The target is a YbaK/aminoacyl-tRNA synthetase-associated domain-containing protein from Streptomycetaceae.

Target sequence: MTVPAPIGPPEVLAAPDASFRLREHPDALSPLEVCAALGIPLERTVKTLAFVTPEDGLLLAALPGHARLRYGALARAAGIRRGDLSPADAGRPARAGMQPGGVCPVSADQAAVVVFGESVSGLGRVHCGSVRPDSSIEIEAAELMAAIPTAATAPIACLPADEPA

Starting minibinder: NAQLDFLYYQLMQMNGDDEEFIAEMIREFLRLARRQMRRNRRERRRVMRMARMLLRRFGRRPRLRRILERAMQ

Predicted starting complex, target first:
């Protein structure tokens, strides 16, 4: 068998001794459903989008849940052209153990390229996807990023402009 | 259908600066949605709810709104 069995983030996160919590909720296929179920604002989430590269590599872009993705910046961070980004189909994340609704920057797939938005590091305690649609990882953003020391950090997120208080 | 659910999940996270990228994903979602509804009448309500949620999410972008509205007629 060439596809590893699904594994959860606890095995990966335990290696760097990060302090995290898995929070259970009903199956969710959107960040808004997770936020409603857990009573958290979208601004306290990290969303993860899955792409494939021309070499069939998994590329994971992790950014604040309310941010807009800058596709050109992501491609530059991944060392490919913008036209070389393709959305992943369900099969590629599934090879890394991820179900629909459960895309996670922390995975057993050592070949996955992970890019964090620079603004993630300042978010404090966040929730991000696990590998399952019915649970989420609660963790400090800095610890999440530290758990993936090979991940790139790049300006891939555009946050809404703030109005003065 | 795992592929349909995955595309929906990805789209519900997207708020990016490449509208054509998003439009192509919406078209693929709609293609799979139509096939799923023909094959499984019990799924029709769930799939139509997904399409309505995408319309709410993208309806302020005129190009994306037109793709979704056309498909829902």
């Amino acid at each position: 068998m060439t596809v590893p069995a699904p594994i959860g983030p606890p095995e990966v996160l335990a290696a760097p001794d990060a302090s995290f919590r898995l929070r259970e909720h009903p199956d969710a296929l959107s960040p808004l459903e997770v936020c409603a179920a857990l009573g958290i604002p979208l601004e306290r989430t990290v969303k993860t989008l899955a792409f494939v590269t021309p070499e069939d590599g998994l590329l994971l872009a992790a950014l604040p849940g309310h941010a807009r993705l800058r596709y050109g910046a992501l491609a530059r961070a991944a060392g490919i052209r913008r036209g070389d980004l393709s959305p992943a189909d369900a099969g590629r994340p599934a090879r890394a153990g991820m179900q629909p609704g459960g895309v996670c920057p922390v995975s057993a797939d050592q070949a996955a390229v992970v890019v964090f938005g620079e603004s993630v590091s300042g978010l404090g305690r966040v929730h991000c996807g696990s590998v399952r649609p019915d649970s989420s990882i609660e963790i400090e953003a800095a610890e999440l990023m530290a758990a993936i020391p090979t991940a790139a950090t790049a300006p891939i997120a555009c946050l809404p402009a703030d109005e003065p208080a | 259908n795992a592929q349909l659910d995955f595309l929906y999940y990805q789209l519900m996270q997207m708020n990016g600066d490449d509208e054509e990228f998003i439009a192509e994903m919406i078209r693929e979602f709609l293609r799979l949605a139509r096939r799923q509804m023909r094959r499984n009448r019990r799924e029709r309500r769930r799939v139509m709810r997904m399409a309505r949620m995408l319309l709410r999410r993208f309806g302020r972008r005129p190009r994306l709104r037109r793709i979704l509205e056309r498909a829902m007629q």

Nothing here is measured: the structures are predictions, and every verdict on binding is inferred from them.

The first mutant puts Y8F, Q13F and M14Y into the starting binder, our working design for now. Y8 rests on target L29 and M14 on target L49, while Q13 touches target P31, K47 and L49 and hydrogen-bonds to the T48 backbone. Predicted binding with these mutations worsens sharply. F8 keeps target L29 and Y14 adds target L69, but F13 moves toward target S30 and away from T48 and L49. New rings at adjacent positions may be too bulky here, though no single mutation can be blamed.

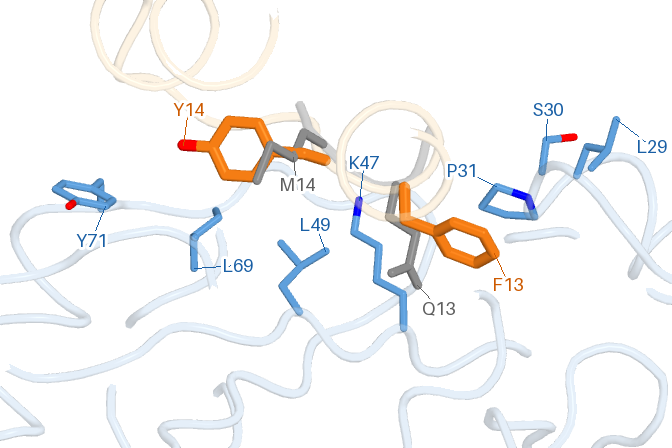
Q13F and M14Y near target P31, K47, L49 and L69, with old side chains in gray, new ones in orange and target residues in blue. Here and below, any dashes link polar atoms that lie close in one sampled model; the text counts only contacts that most of the models share.

Next come A2G, Q10L and D18H. A2 only grazes the target, Q10 lies against target L49 and hydrogen-bonds to the A50 backbone, and D18 forms a salt bridge with target R82. If I had to sum up the prediction, it'd be much worse. The binder can no longer be placed reliably, so there are no new contacts to read. Leucine cannot make glutamine's hydrogen bond, which is one suspect, but glycine may also loosen the first helix, and histidine removes a negative charge.

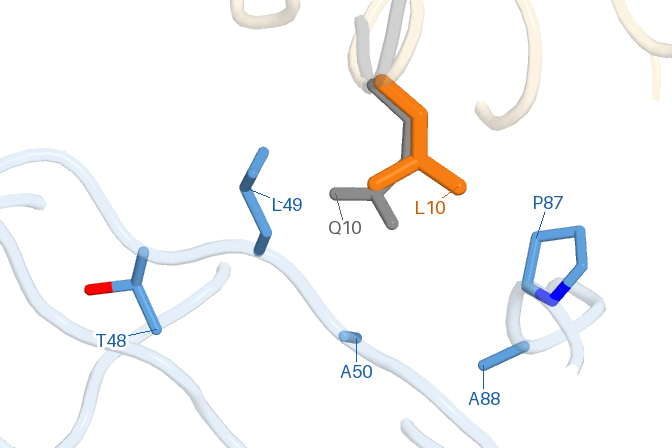
Q10L with target T48, L49, A50, P87 and A88.

Another mutant combines F6W, Q13F and F21L. F6 sits among target A88, D89, A90, P93 and P100, Q13 lies along the target's K47 to L49 strand, and F21 meets target F51, Y71 and L85 to P87. The modelled effect on binding, judged against the working design, is a large reduction. No trustworthy complex emerges. Tryptophan could crowd its site, phenylalanine could fit the strand poorly, or leucine could underfill its patch, and this mutant cannot separate those possibilities.

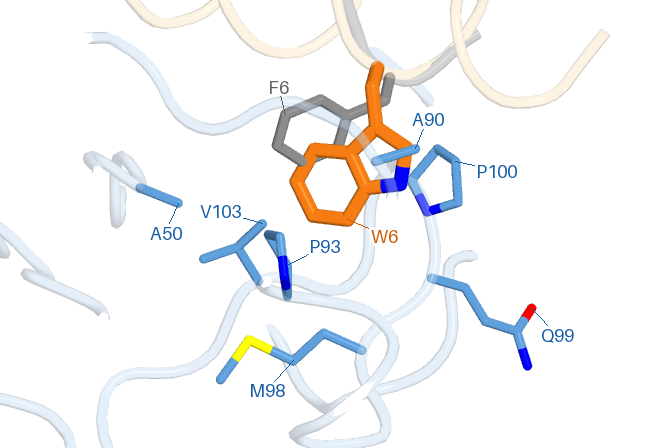
F6W with target A90, P93, P100 and V103.

Now take D5E, N15W and D17E. D5 touches target L29 and P100. In the binder's loop, N15 and D17 both make backbone-to-backbone hydrogen bonds with target L69, and D17 also bonds to the backbone of target Y71. Computed binding after these mutations is worse than that of the working design. E5 keeps the same neighbours, W15 leans on target R68 and E17 forms a salt bridge with it, but the bonds to L69 and Y71 disappear. The new charge pair apparently doesn't make up for the altered fit of the loop.

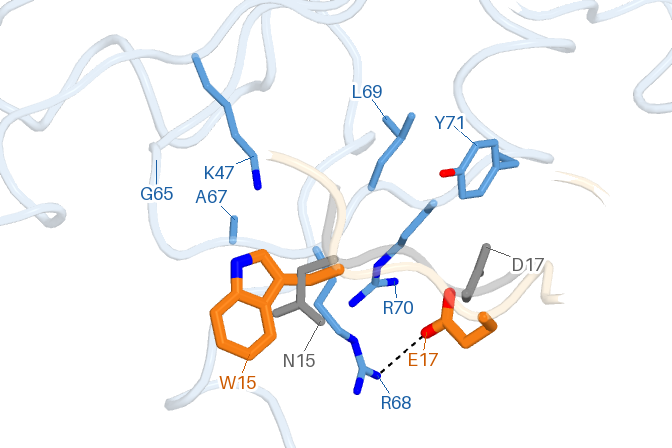
N15W and D17E with target R68, L69, R70 and Y71.

Y8W, on its own, enlarges the ring that rests on target L29. It probably makes no difference to binding, according to the prediction. W8 keeps that contact and reaches target A28, while binder Y9 gains target A28 and P100 but gives up L29 and V103. The gains and losses may simply cancel, and the working design keeps Y8.

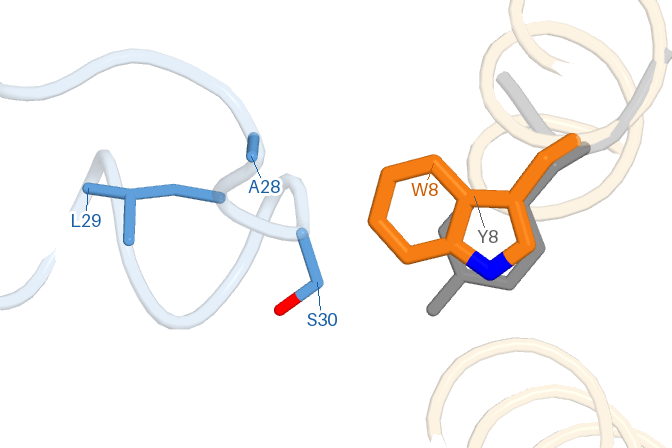
Y8W with target A28, L29 and S30.

Q3K replaces a glutamine that touches target D89 and hydrogen-bonds to the backbone of target A90. Modelled binding with Q3K worsens. K3 stays beside D89, but it makes no salt bridge and the backbone bond is gone. Lysine next to an aspartate looks attractive on paper, yet a well-placed neutral amide seems to be worth more here.

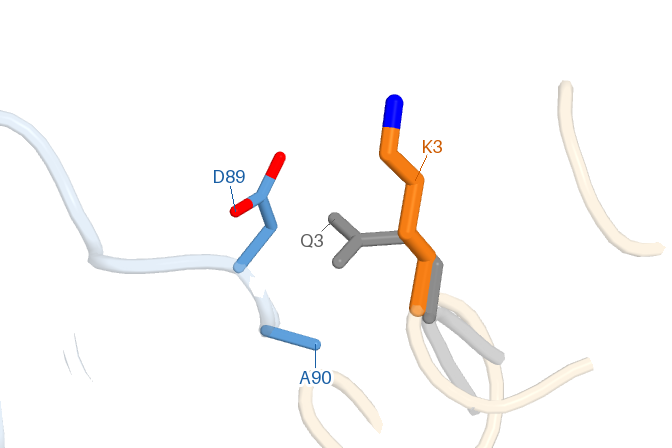
Q3K with target D89 and A90.

The next mutant carries Q3R, Q13E and N15E. The original residues hydrogen-bond to the target backbone at A90, T48 and L69, respectively. In short, the predicted result is far worse. The complex is too uncertain for its contacts to be interpreted. Each mutation swaps a neutral amide for a charge, which is costly to strip of water, so that is a plausible cause, though I can't assign it to one position.

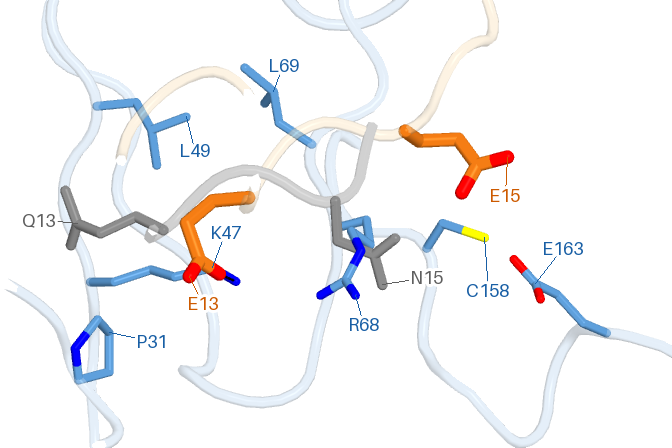
Q13E and N15E with target P31, K47, L49, R68 and L69.

A2Y puts a large ring where alanine just brushes target A90 and P100. Its expected effect on binding, compared with the working design, is a reduction. Y2 does settle against P100, but its binder neighbour Q3 loses both the contact with target D89 and the hydrogen bond to A90. As with Q3K, losing that bond may be what hurts.

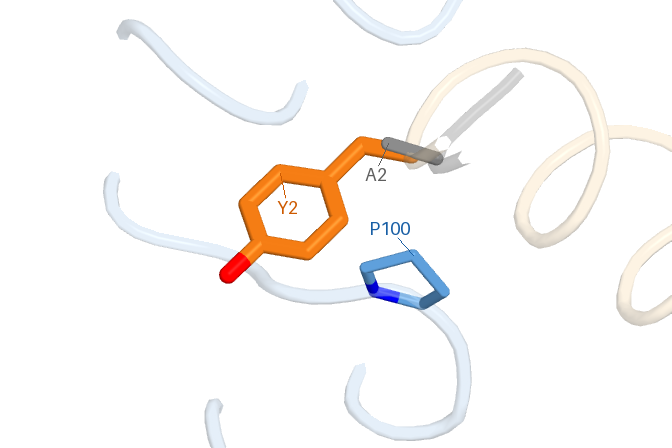
A2Y with target P100.

Y9S removes a ring that lies against target L29, G101 and V103. Predicted binding after Y9S is better than that of the working design. S9 still touches L29 and now hydrogen-bonds to the backbones of L29 and G101. Nearby, binder Q10 takes over the bond to target T48 from Q13. My reading is that a short polar side chain can reach backbone groups that the tyrosine was covering. Y9S joins the working design.

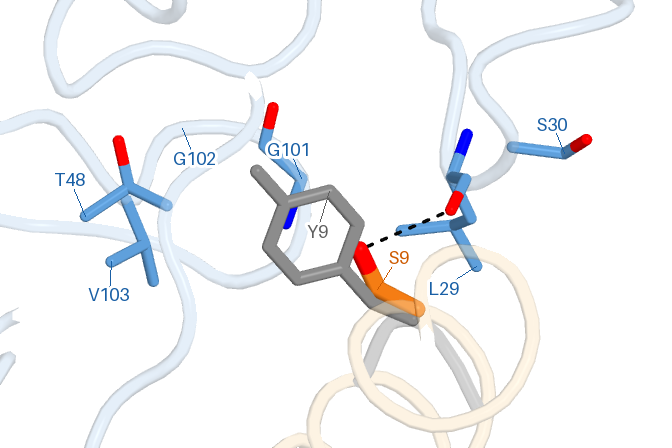
Y9S with target L29, G101 and V103.

On that background come D5E, Q13K and G16S. D5 contacts target L29 and P100, Q13 now contacts target P31 and K47, and G16 skims target R68, L69 and Y71. Going by the prediction, this set probably leaves binding unchanged. K13 reaches target L49 and takes the T48 hydrogen bond from binder Q10, E5 keeps the old contacts, and S16 finds no stable partner. Binder D17 loses its bond to target L69 as N15 gains one. This looks like an even trade, and it isn't kept.

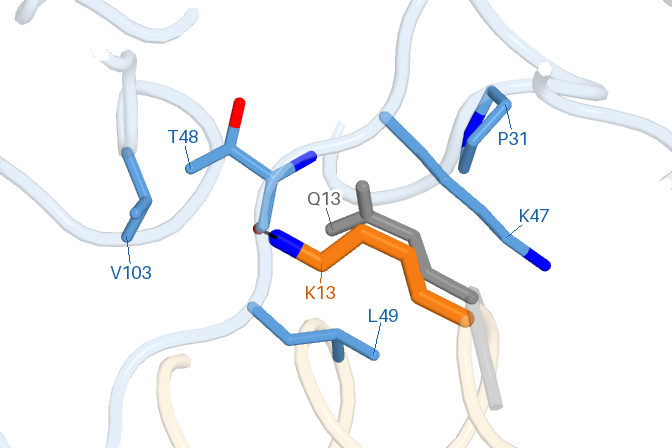
Q13K with target P31, K47, T48 and L49.

Then Q13K is combined with F6Y and F21M. Q13 sits by target P31 and K47, F6 in the site lined by target A88 to A90, P93, P100 and V103, and F21 on target F51, Y71 and L85 to P87. Computed binding with these mutations holds. Y6 keeps most of its site and hydrogen-bonds to the A88 backbone, K13 extends along target T48 and L49, and M21 retains F51, Y71 and P87 but not L85 or S86. A similar ring at 6 and a flexible hydrophobe at 21 seem acceptable, at least in this combination. The working design stays put.

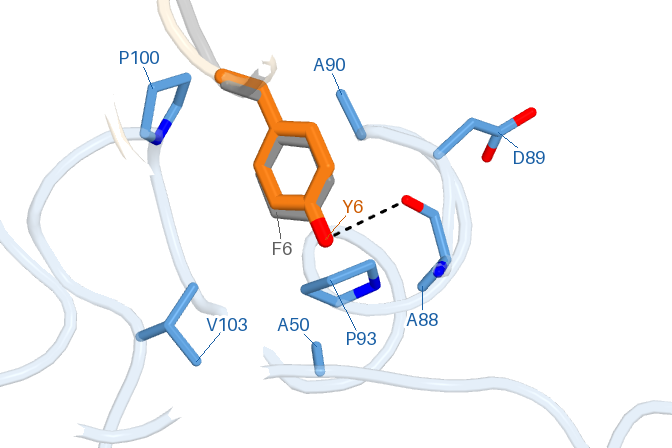
F6Y with target A88, D89, A90, P93 and P100.

M12T shortens a side chain that touches target S30. If I had to sum up the prediction for M12T in a word, it'd be neutral. T12 makes the same contact and nothing else shifts, which suggests that methionine's extra length contributes little. The working design retains M12.

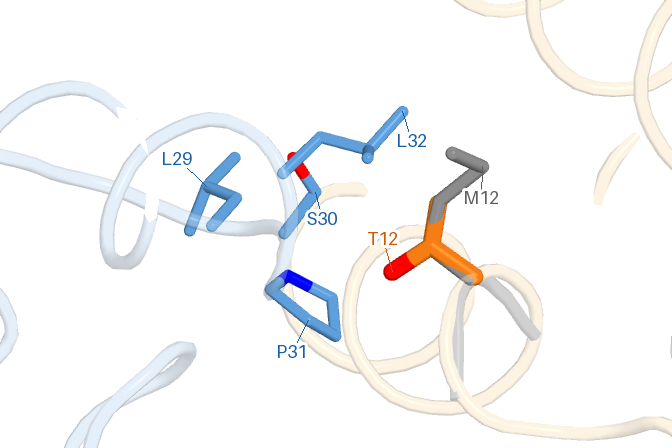
M12T with target L29, S30, P31 and L32.

F6R changes only the phenylalanine held among target A88 to A90, P93, P100 and V103. The effect on predicted binding, relative to the working design, is a steep drop. No dependable binding arrangement is found. A site built largely from alanine, proline and valine presumably offers too little to a buried guanidinium group, even with target D89 close by.

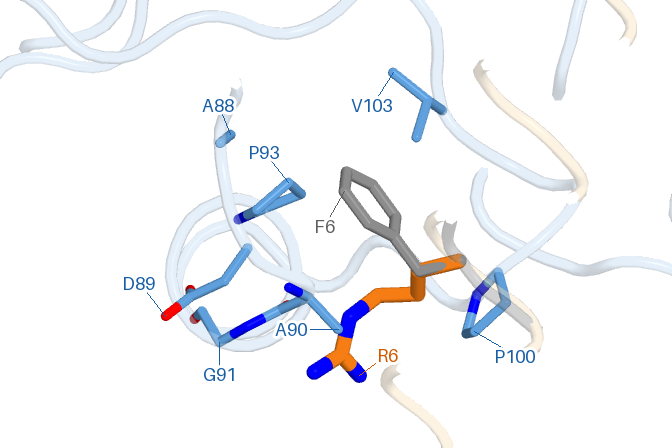
F6R, superimposed on the earlier design's pose, with target A88, D89, A90, P93 and P100.

Y8E puts an acid in place of the ring lying on target L29. Modelled binding after Y8E is far worse than that of the working design. E8 still touches L29, so the contacts alone don't explain the drop. Since tryptophan was tolerated here, I suspect the leucine needs a broad nonpolar face over it, which a carboxylate can't supply.

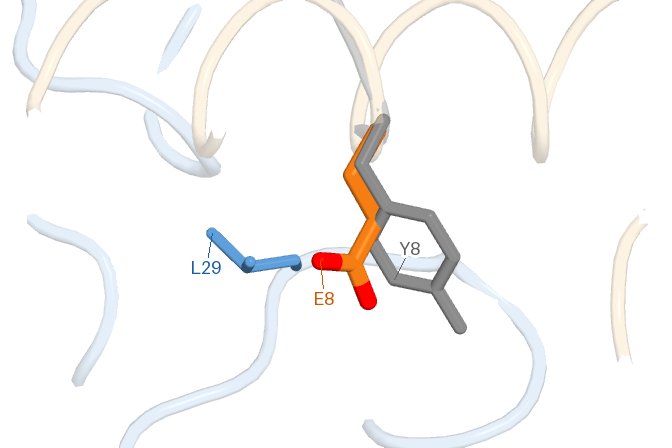
Y8E with target L29.

Next are Q13M, F21M and I22V. Q13 touches target P31 and K47, F21 covers target F51, Y71 and L85 to P87, and I22 hardly reaches Y71. The prediction is that these mutations probably improve binding. M13 lies across target P31, K47, T48 and L49 and keeps the hydrogen bond from its own backbone to K47. M21 holds F51, Y71 and P87, while V22 has no lasting contact. Binder D17 trades its backbone bond with target L69 for a salt bridge with target R68, and binder Q10 lets go of T48. Because F21M also appeared in a neutral mutant, the flexible, nonpolar M13 is my guess for the gain, but it is never tested alone. All three mutations enter the working design.

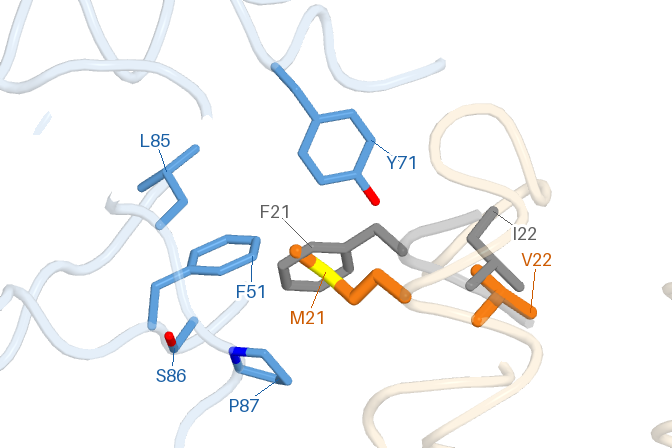
F21M and I22V with target F51, Y71, L85, S86 and P87.

Q10K replaces the glutamine that rests on target L49 and hydrogen-bonds to the backbone of target A50. Expected binding with Q10K worsens greatly. K10 bonds to the backbone of target A88 instead, and binder M14, M21 and M25 lose their contacts with target L49, F51 and P87, respectively. Such widespread losses suggest that Q10 holds the binder in register against the strand, which would also fit the earlier mutant containing Q10L.

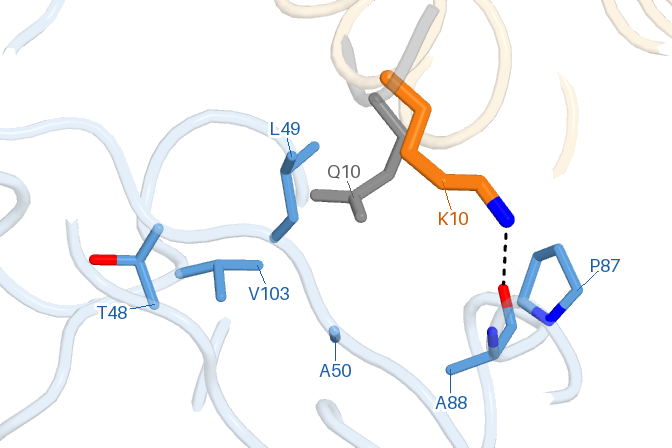
Q10K with target L49, A50, P87 and A88.

D5K reverses the charge of a residue touching target L29 and P100. In a word, the computed outcome is neutral. K5 touches the same residues, and since neither is charged, the sign of the charge likely matters little here. D5 stays in the working design.

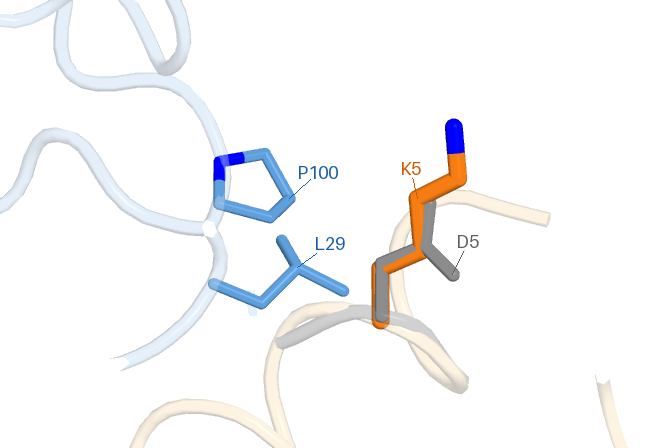
D5K with target L29 and P100.

D18S removes an aspartate that contacts target Y71 and forms a salt bridge with target R82. Its predicted effect on binding, judged against the working design, is neutral. S18 keeps Y71 and loses the salt bridge, while binder N15 gains hydrogen bonds to target L69 and Y71. Either the bridge is worth little or the loop's adjustment compensates for it. The mutation is not carried forward.

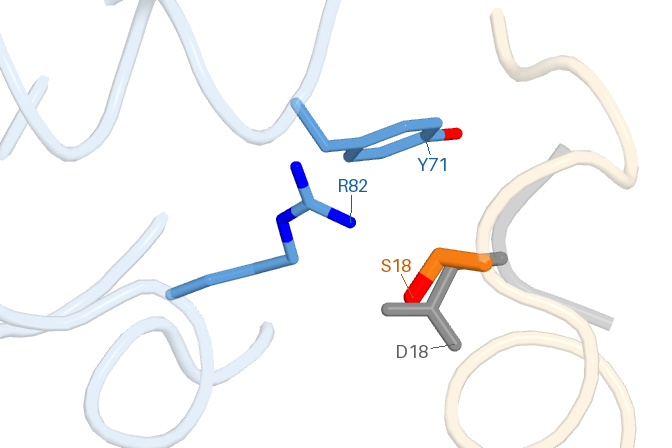
D18S with target Y71 and R82.

The best design overall carries Y9S, Q13M, F21M and I22V. Its interface is modelled with confidence, and it is predicted to bind far better than the starting binder.

Final sequence: NAQLDFLYSQLMMMNGDDEEMVAEMIREFLRLARRQMRRNRRERRRVMRMARMLLRRFGRRPRLRRILERAMQ

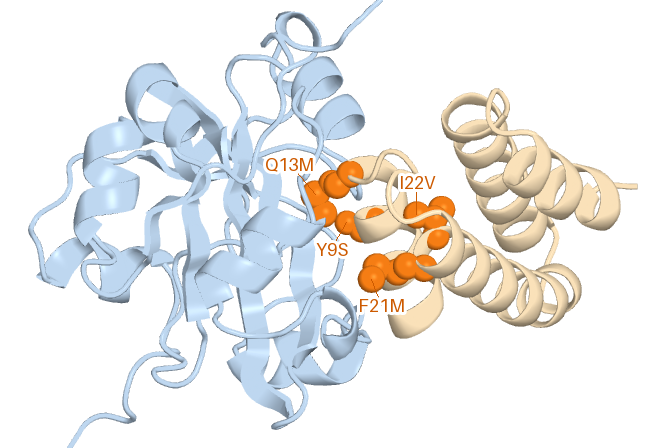
The final complex, with the target in pale blue, the binder in pale orange and side chains that differ from the start as orange spheres.

For this target, the predictions favor an interface carried mainly by the binder's first helix. They prefer a phenylalanine-sized ring at position 6 among target A90, P93 and P100, and an aromatic at 8 over target L29. They also favor neutral polar side chains that reach the target's backbone: glutamine at 3 for A90, serine at 9 for L29, and glutamine at 10 for A50. Methionine appears to suit position 13 along target K47 to L49, and either methionine or phenylalanine serves at 21 against target F51, Y71 and P87, although both conclusions rest on combined mutations.

Binder positions 5, 12 and 18 tolerate the substitutions tested there singly. The predictions argue most clearly against arginine at 6, glutamate at 8, lysine at 3 or 10, and a bulky ring at 2. More tentatively, they discourage phenylalanine at 13 and enlarging loop residues 15 and 17 together.